# Changing a minibinder against a Pseudomonadota integrase

The target is an integrase from Pseudomonadota, possibly just one domain of it.

Target sequence: MTSLVSLRGEDDTLWAVIATAGRKSRVANVYRSRADALQDSAWRAQQVSAYEDWLRRSRQPVPHYSVAPIRRADLPKKWSPLPALGFLRGQFI

Starting minibinder: MKLKEMIEELKKARKRLDDKEARRIVKRMIRWAERNEGSMSEERKEELVVHFQVMLSQLEKGNSKMAEQILNYIISQ

Co-folded model of the target and the binder:
Amino acid sequence: MTSLVSLRGEDDTLWAVIATAGRKSRVANVYRSRADALQDSAWRAQQVSAYEDWLRRSRQPVPHYSVAPIRRADLPKKWSPLPALGFLRGQFI
Amino acid sequence: MKLKEMIEELKKARKRLDDKEARRIVKRMIRWAERNEGSMSEERKEELVVHFQVMLSQLEKGNSKMAEQILNYIISQ
């Protein structure tokens, strides 16, 4: 009868979309649903792909996205979501 | 023709689901930016040419949601 404790732990878990370029990474967004995080990760990857040739020609970072579980306390205090197309103009992913 | 007017015509074409017209308008935006008809800085001109080229490529692939998000980004700048 300990499955309820496990379910509460899962309710506290967020799913982070993590942007990585070289040695740098940041949380781009968080979701309560892993499926939503995967969908956002795939969408962001499509955005990068659309600009990839230009990013490479202009020697700008080409970010990669992944999804991982995270607790809200693991977010930086001043964290904010990375907006759509936030990788443009040299903005950190 | 001014960029604002081309954006409105693009929105109308997309609302009508007129993909051929939407691509034609974006091609006109590319030429407008390349000719620097908006009297922009060289940096801004180069950025807009890239954005419009990517929009056209996405429309040609049927990725209209991506093209719209790029347009919204341009407008917000």

All structures and outcomes here come from computer models, and none has been checked in the laboratory.

## Round 1: M66V/I70A/Q77K

M66V/I70A/Q77K scores far below the starting design, which remains the parent sequence. In the parent, Met66 and Ile70 on helix 4 rest against the target's Trp43, Gln46, Gln47 and Tyr51, while Gln77 hydrogen-bonds to target Arg89. The variant cannot be placed reliably. Shrinking two hydrophobic side chains and bringing lysine near arginine could both contribute.

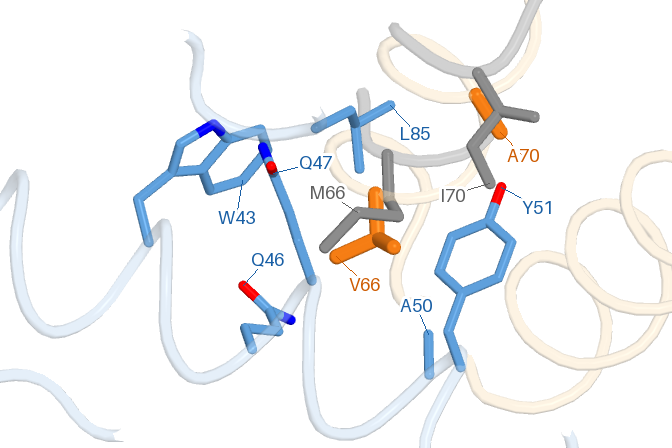
M66V/I70A near target Trp43, Gln46, Gln47 and Tyr51, with old side chains gray, new ones orange and target residues blue. The close-ups each come from a single predicted structure, whose polar contacts are dashed; the discussion ignores those that don't recur across predictions.

## Round 2: V54I

V54I is a better predicted binder and becomes the parent sequence. On helix 3, isoleucine meets the same target residues as valine, Ala50 and Tyr51. Its extra carbon probably fills this hydrophobic spot more snugly, although the binder's Val50 loses touch with Tyr51.

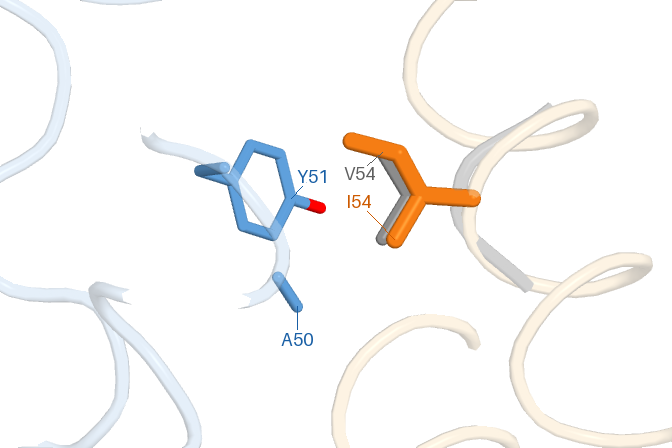
V54I beside target Ala50 and Tyr51.

## Round 3: E47R/Q58K

E47R/Q58K is predicted to be strongly deleterious and is dropped. On the parent's helix 3, Glu47 forms a salt bridge with target Arg89, whereas Gln58 only grazes target Ala50. No dependable binding arrangement emerges for the variant. Turning attraction into repulsion is the likelier cause, though it is not tested alone.

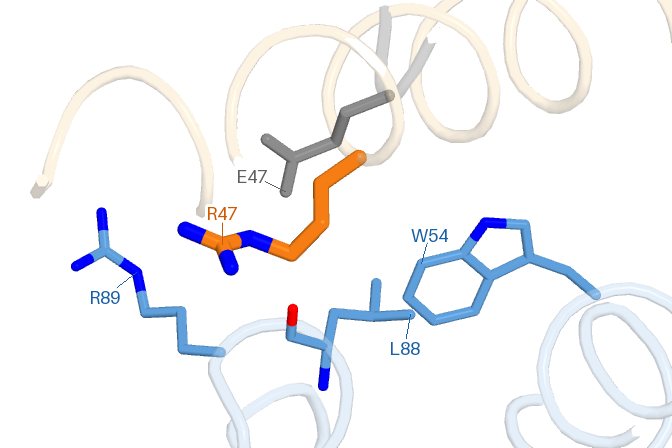
E47R with target Trp54, Leu88 and Arg89.

## Round 4: V50F

V50F is a much poorer predicted binder, so the parent stands. Binder Val50 lies against target Trp54, and this single change leaves the model unsure how the proteins fit together. An aromatic partner for tryptophan looks attractive, but there is probably no room for the ring.

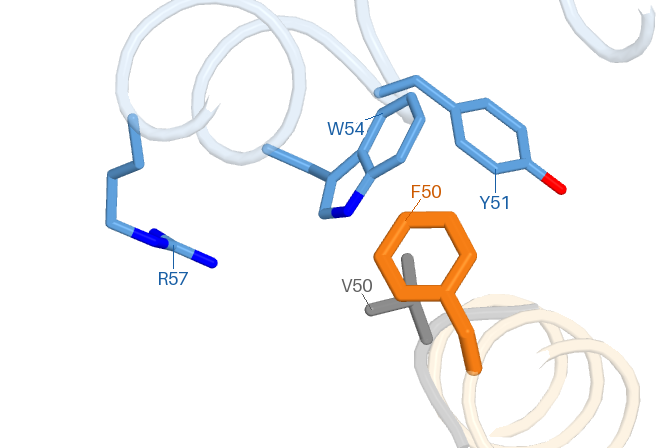
V50F with target Tyr51, Trp54 and Arg57.

## Round 5: E47N/M66Y/I70L

E47N/M66Y/I70L falls far below the parent sequence and is discarded. Asparagine lacks the charge that pairs with target Arg89, tyrosine adds rigid bulk near target Trp43, and leucine reshapes the side chain facing target Tyr51. Without a trustworthy complex, these effects cannot be separated.

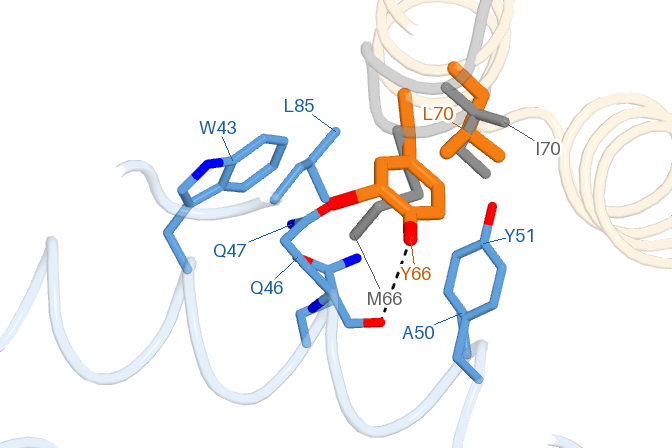
M66Y/I70L with target Trp43, Gln46, Gln47 and Tyr51.

## Round 6: V50A/Q69E

V50A/Q69E is predicted to be beneficial, and both changes are carried forward. The binder's smaller Ala50 still reaches target Trp54. Its Glu69 gives up glutamine's hydrogen bond to target Gln47, but keeps contact with Trp43 and Ala84 and adds Leu85. Binder Glu43 also gains a salt bridge to target Arg89. Either change could account for the improvement.

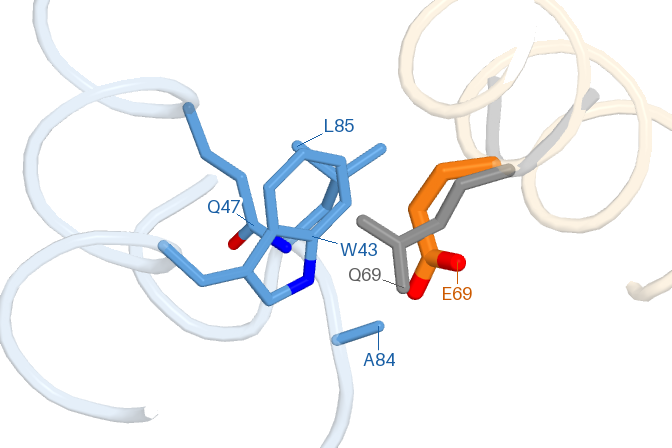
Q69E with target Trp43, Gln47, Ala84 and Leu85.

## Round 7: S57K/K65R

S57K/K65R scores about level with the parent sequence and is not kept. Neither serine nor lysine at binder position 57 makes lasting contact. On helix 4, Arg65 leans against target Trp43 just as lysine does, suggesting that either long, positive side chain suits the aromatic ring.

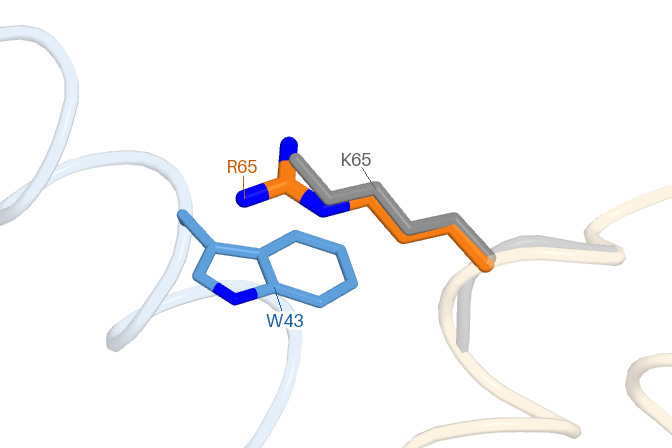
K65R beside target Trp43.

## Round 8: N63E/K65R

N63E/K65R is predicted to be neutral, leaving the parent in place. Binder loop residue 63, previously without a stable partner, now hydrogen-bonds to target Gln46, and Arg65 preserves the contact with target Trp43. However, the bridge from binder Glu43 to target Arg89 disappears, so gain and loss may cancel.

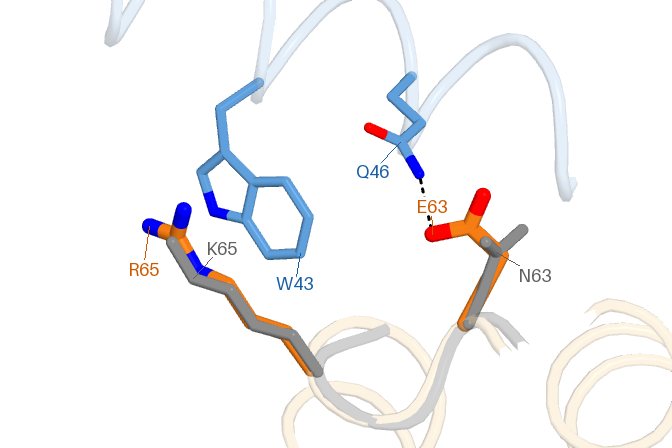
N63E/K65R with target Trp43 and Gln46.

## Round 9: A50N/E69Q/Y73W

A50N/E69Q/Y73W is a poorer predicted binder and is set aside. Binder Asn50 still touches target Trp54, but brings a polar amide to it, and Gln69 loses target Leu85. On helix 4, Trp73 retains tyrosine's contacts with target Leu85 and Leu88 and adds Gly86. That wider reach does not rescue the combination.

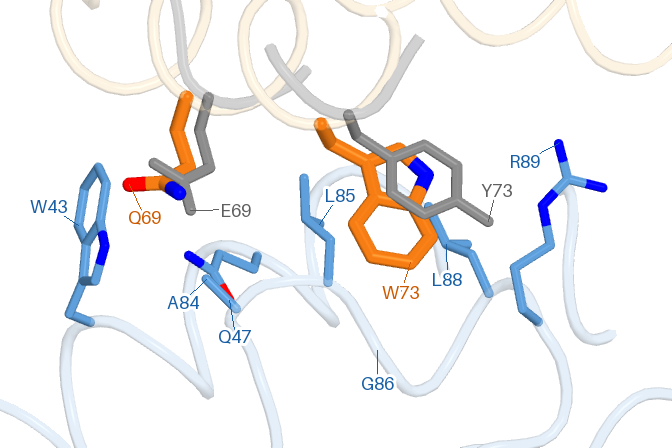
E69Q/Y73W with target Trp43, Ala84, Leu85, Gly86 and Leu88.

## Round 10: E46M/M66Q/Y73W

E46M/M66Q/Y73W scores far below the parent sequence, which is retained. Binder Met46 loses glutamate's faint contact with target Trp54. Gln66 hydrogen-bonds to target Gln46, including its backbone, but leaves Trp43, while Trp73 spreads to target Pro83 and Gly86. The binder's Glu69 also loses target Ala84, and its Glu43 loses Arg89. The new contacts apparently fail to offset these losses.

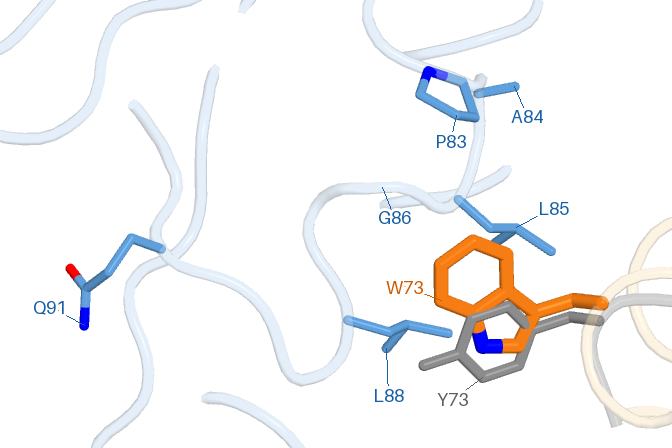
Y73W with target Pro83, Leu85, Gly86 and Leu88.

## Round 11: A50W/H51V/E69I

A50W/H51V/E69I is predicted to be highly deleterious and is not adopted. The parent's His51, on helix 3, both touches and hydrogen-bonds to target Tyr51, and valine cannot supply that bond. Tryptophan at binder position 50 probably crowds target Trp54, as phenylalanine seems to. With the complex uncertain, Ile69 cannot be judged.

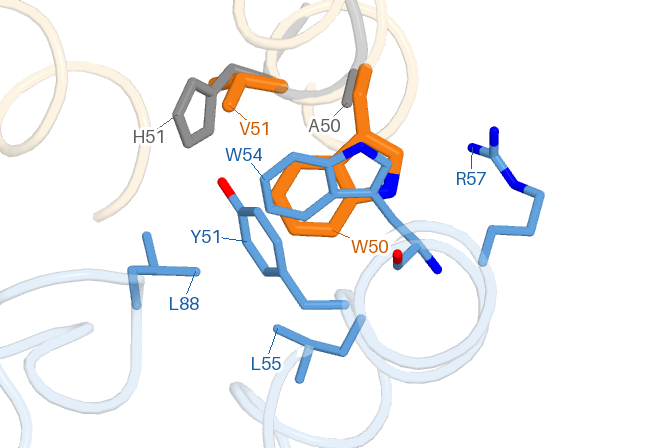
A50W/H51V laid onto the earlier design's pose, with target Tyr51, Trp54 and Arg57.

## Round 12: E34K/M66L/E69L

E34K/M66L/E69L scores above the parent sequence and replaces it. Binder position 34, on helix 2, has no persistent contact before or after. Leu66 keeps methionine's partners, target Trp43, Gln46 and Gln47. Leu69 retains target Trp43, Ala84 and Leu85 and adds Gln47, although binder Glu43 loses its salt bridge. Leucine plausibly suits this largely nonpolar patch better than glutamate, but no change is isolated.

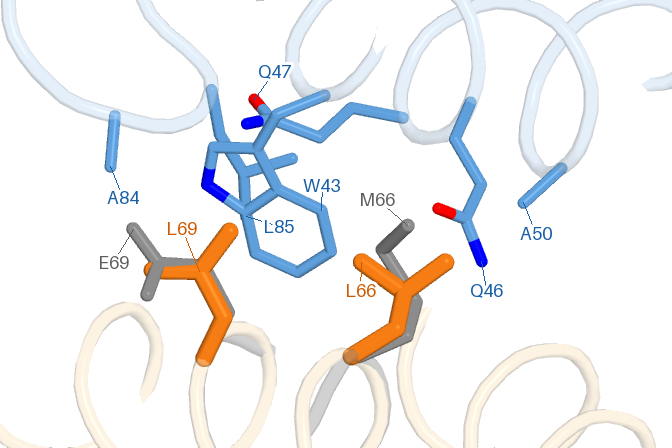
M66L/E69L with target Trp43, Gln46, Gln47, Ala84 and Leu85.

## Round 13: N63L/Y73I

N63L/Y73I is a far poorer predicted binder and is abandoned. Binder Leu63 loses asparagine's light touch on target Gln46. Ile73 keeps target Leu85 but misses Leu88, and Leu69 slips away from target Trp43. Hydrophobicity alone may not replace the reach of tyrosine's ring.

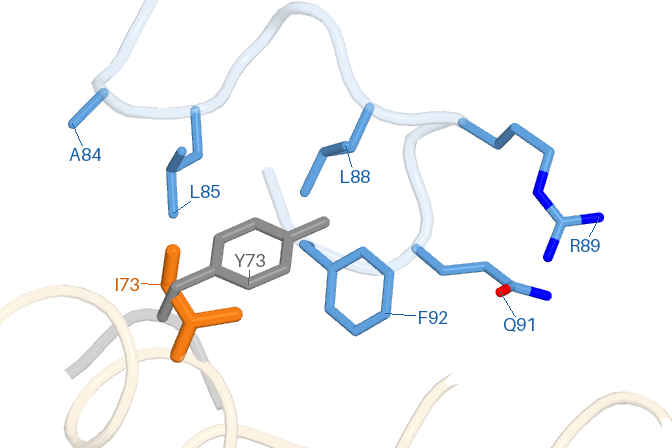
Y73I with target Leu85 and Leu88.

## Round 14: K65G/L66M/L69K

K65G/L66M/L69K scores far lower, and the parent sequence is unchanged. Binder Gly65 only brushes target Trp43 and may also loosen helix 4. Met66 preserves leucine's contacts, but Lys69 keeps only Trp43, losing target Gln47, Ala84 and Leu85. Positions 65 and 69 are therefore the likelier sources of the drop.

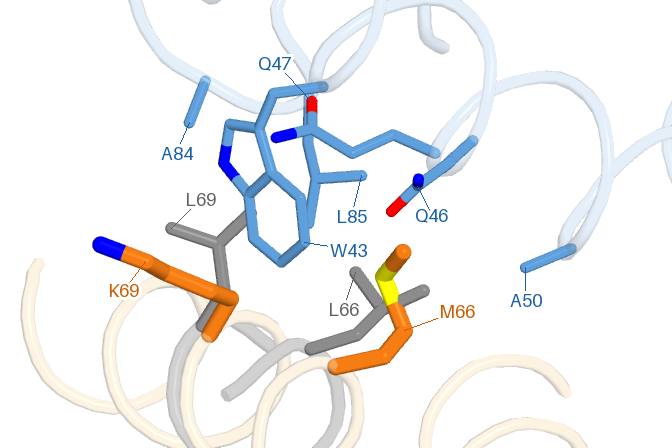
L66M/L69K with target Trp43, Gln46, Gln47, Ala84 and Leu85.

## Round 15: Q77H

Q77H is predicted to be neutral, so glutamine stays. At the binder's C-terminus, a hydrogen bond to target Arg89 gives way to a glancing contact. That bond seems to contribute little, perhaps because the chain end is mobile.

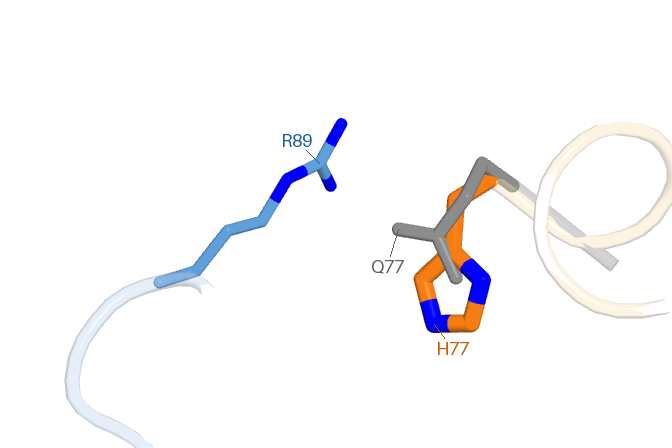
Q77H beside target Arg89.

## Round 16: L66M/Y73E

L66M/Y73E scores below the parent sequence and is not carried forward. Binder Met66 keeps leucine's contacts and adds target Ala50. Glu73 holds on to target Leu85 but loses Leu88. Since methionine also serves in earlier parents, a charge replacing the ring beside these leucines is the more probable cause.

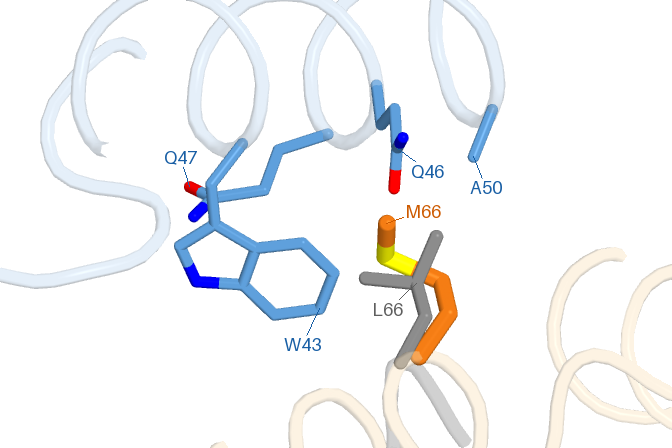
L66M with target Trp43, Gln46, Gln47 and Ala50.

## Round 17: A50K/H51N/L66A

A50K/H51N/L66A is predicted to be severely deleterious and is dropped. The binder gains a long, charged side chain by target Trp54, loses the ring against target Tyr51, and sheds most of the side chain facing target Trp43, Gln46 and Gln47. No convincing complex results, and any of these changes could be responsible.

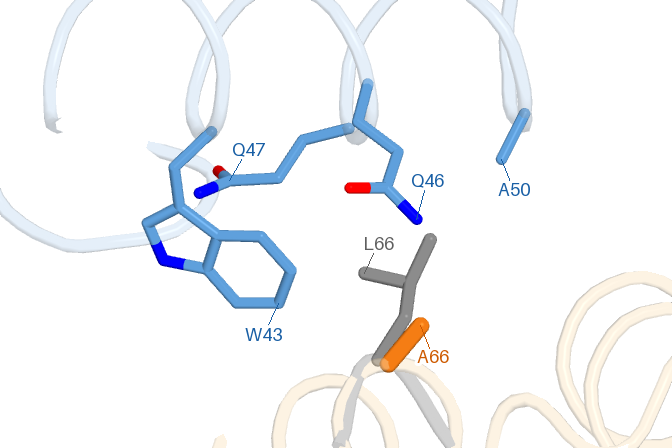
L66A laid onto the earlier design's pose, with target Trp43, Gln46, Gln47 and Ala50.

## Round 18: N63S/K65Y

N63S/K65Y is a much poorer predicted binder, so the parent sequence stays. Binder Ser63 loses the faint contact with target Gln46. Tyr65 only skims target Trp43, and Leu66 loses that tryptophan too. A rigid ring may fit here less well than flexible lysine or arginine, though the loop change could also matter.

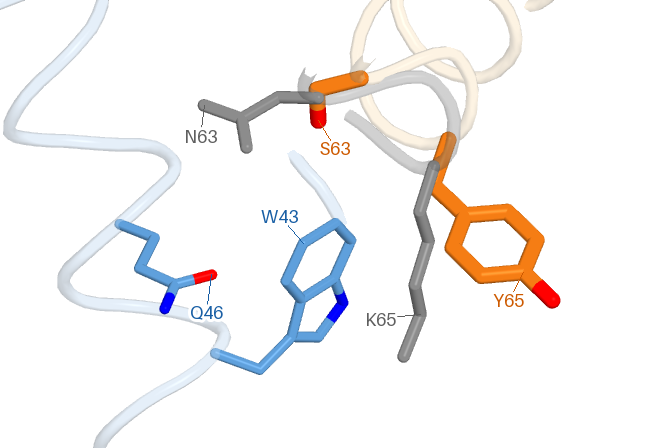
N63S/K65Y with target Trp43 and Gln46.

## What the predictions favor

The best design comes from round 12 and carries E34K/V50A/V54I/M66L/Q69L. It scores far above the start, and its interface is modelled with confidence.

Final sequence: MKLKEMIEELKKARKRLDDKEARRIVKRMIRWAKRNEGSMSEERKEELVAHFQIMLSQLEKGNSKLAELILNYIISQ

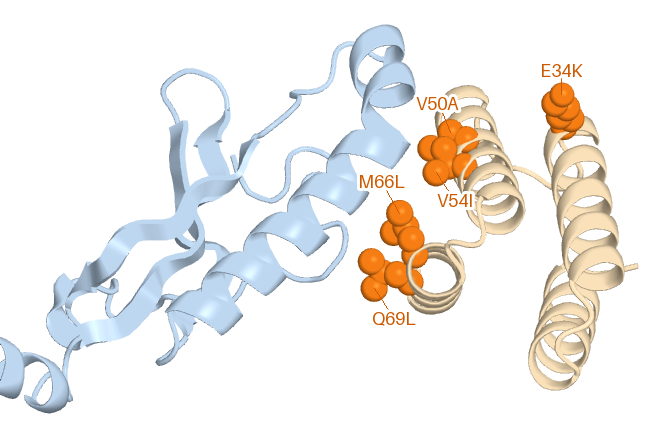
The whole final complex, target pale blue and binder pale orange, with side chains that differ from the start as orange spheres.

On binder helix 3, the predictions favor a small side chain at position 50 against target Trp54, and isoleucine at 54 against target Ala50 and Tyr51. The best design keeps Glu47 paired with target Arg89, and His51 and Ile70 against target Tyr51, although these are only ever changed in combination.

On helix 4, they favor lysine or arginine at 65 beside target Trp43, leucine or methionine at 66 against Trp43, Gln46 and Gln47, and leucine at 69 reaching Ala84 and Leu85. Tyrosine at 73 spans target Leu85 and Leu88, and every variant replacing it scores lower, always with other changes present. The hydrogen bond from binder Gln77 appears dispensable.

The clearest thing to avoid is bulk at binder position 50. Combined changes also argue against shrinking 66 or 70, lysine at 69, and removing the negative charge facing target Arg89, which already has the binder's like-charged Arg44 nearby. Overall, the predictions favor close hydrophobic fit over extra hydrogen bonds.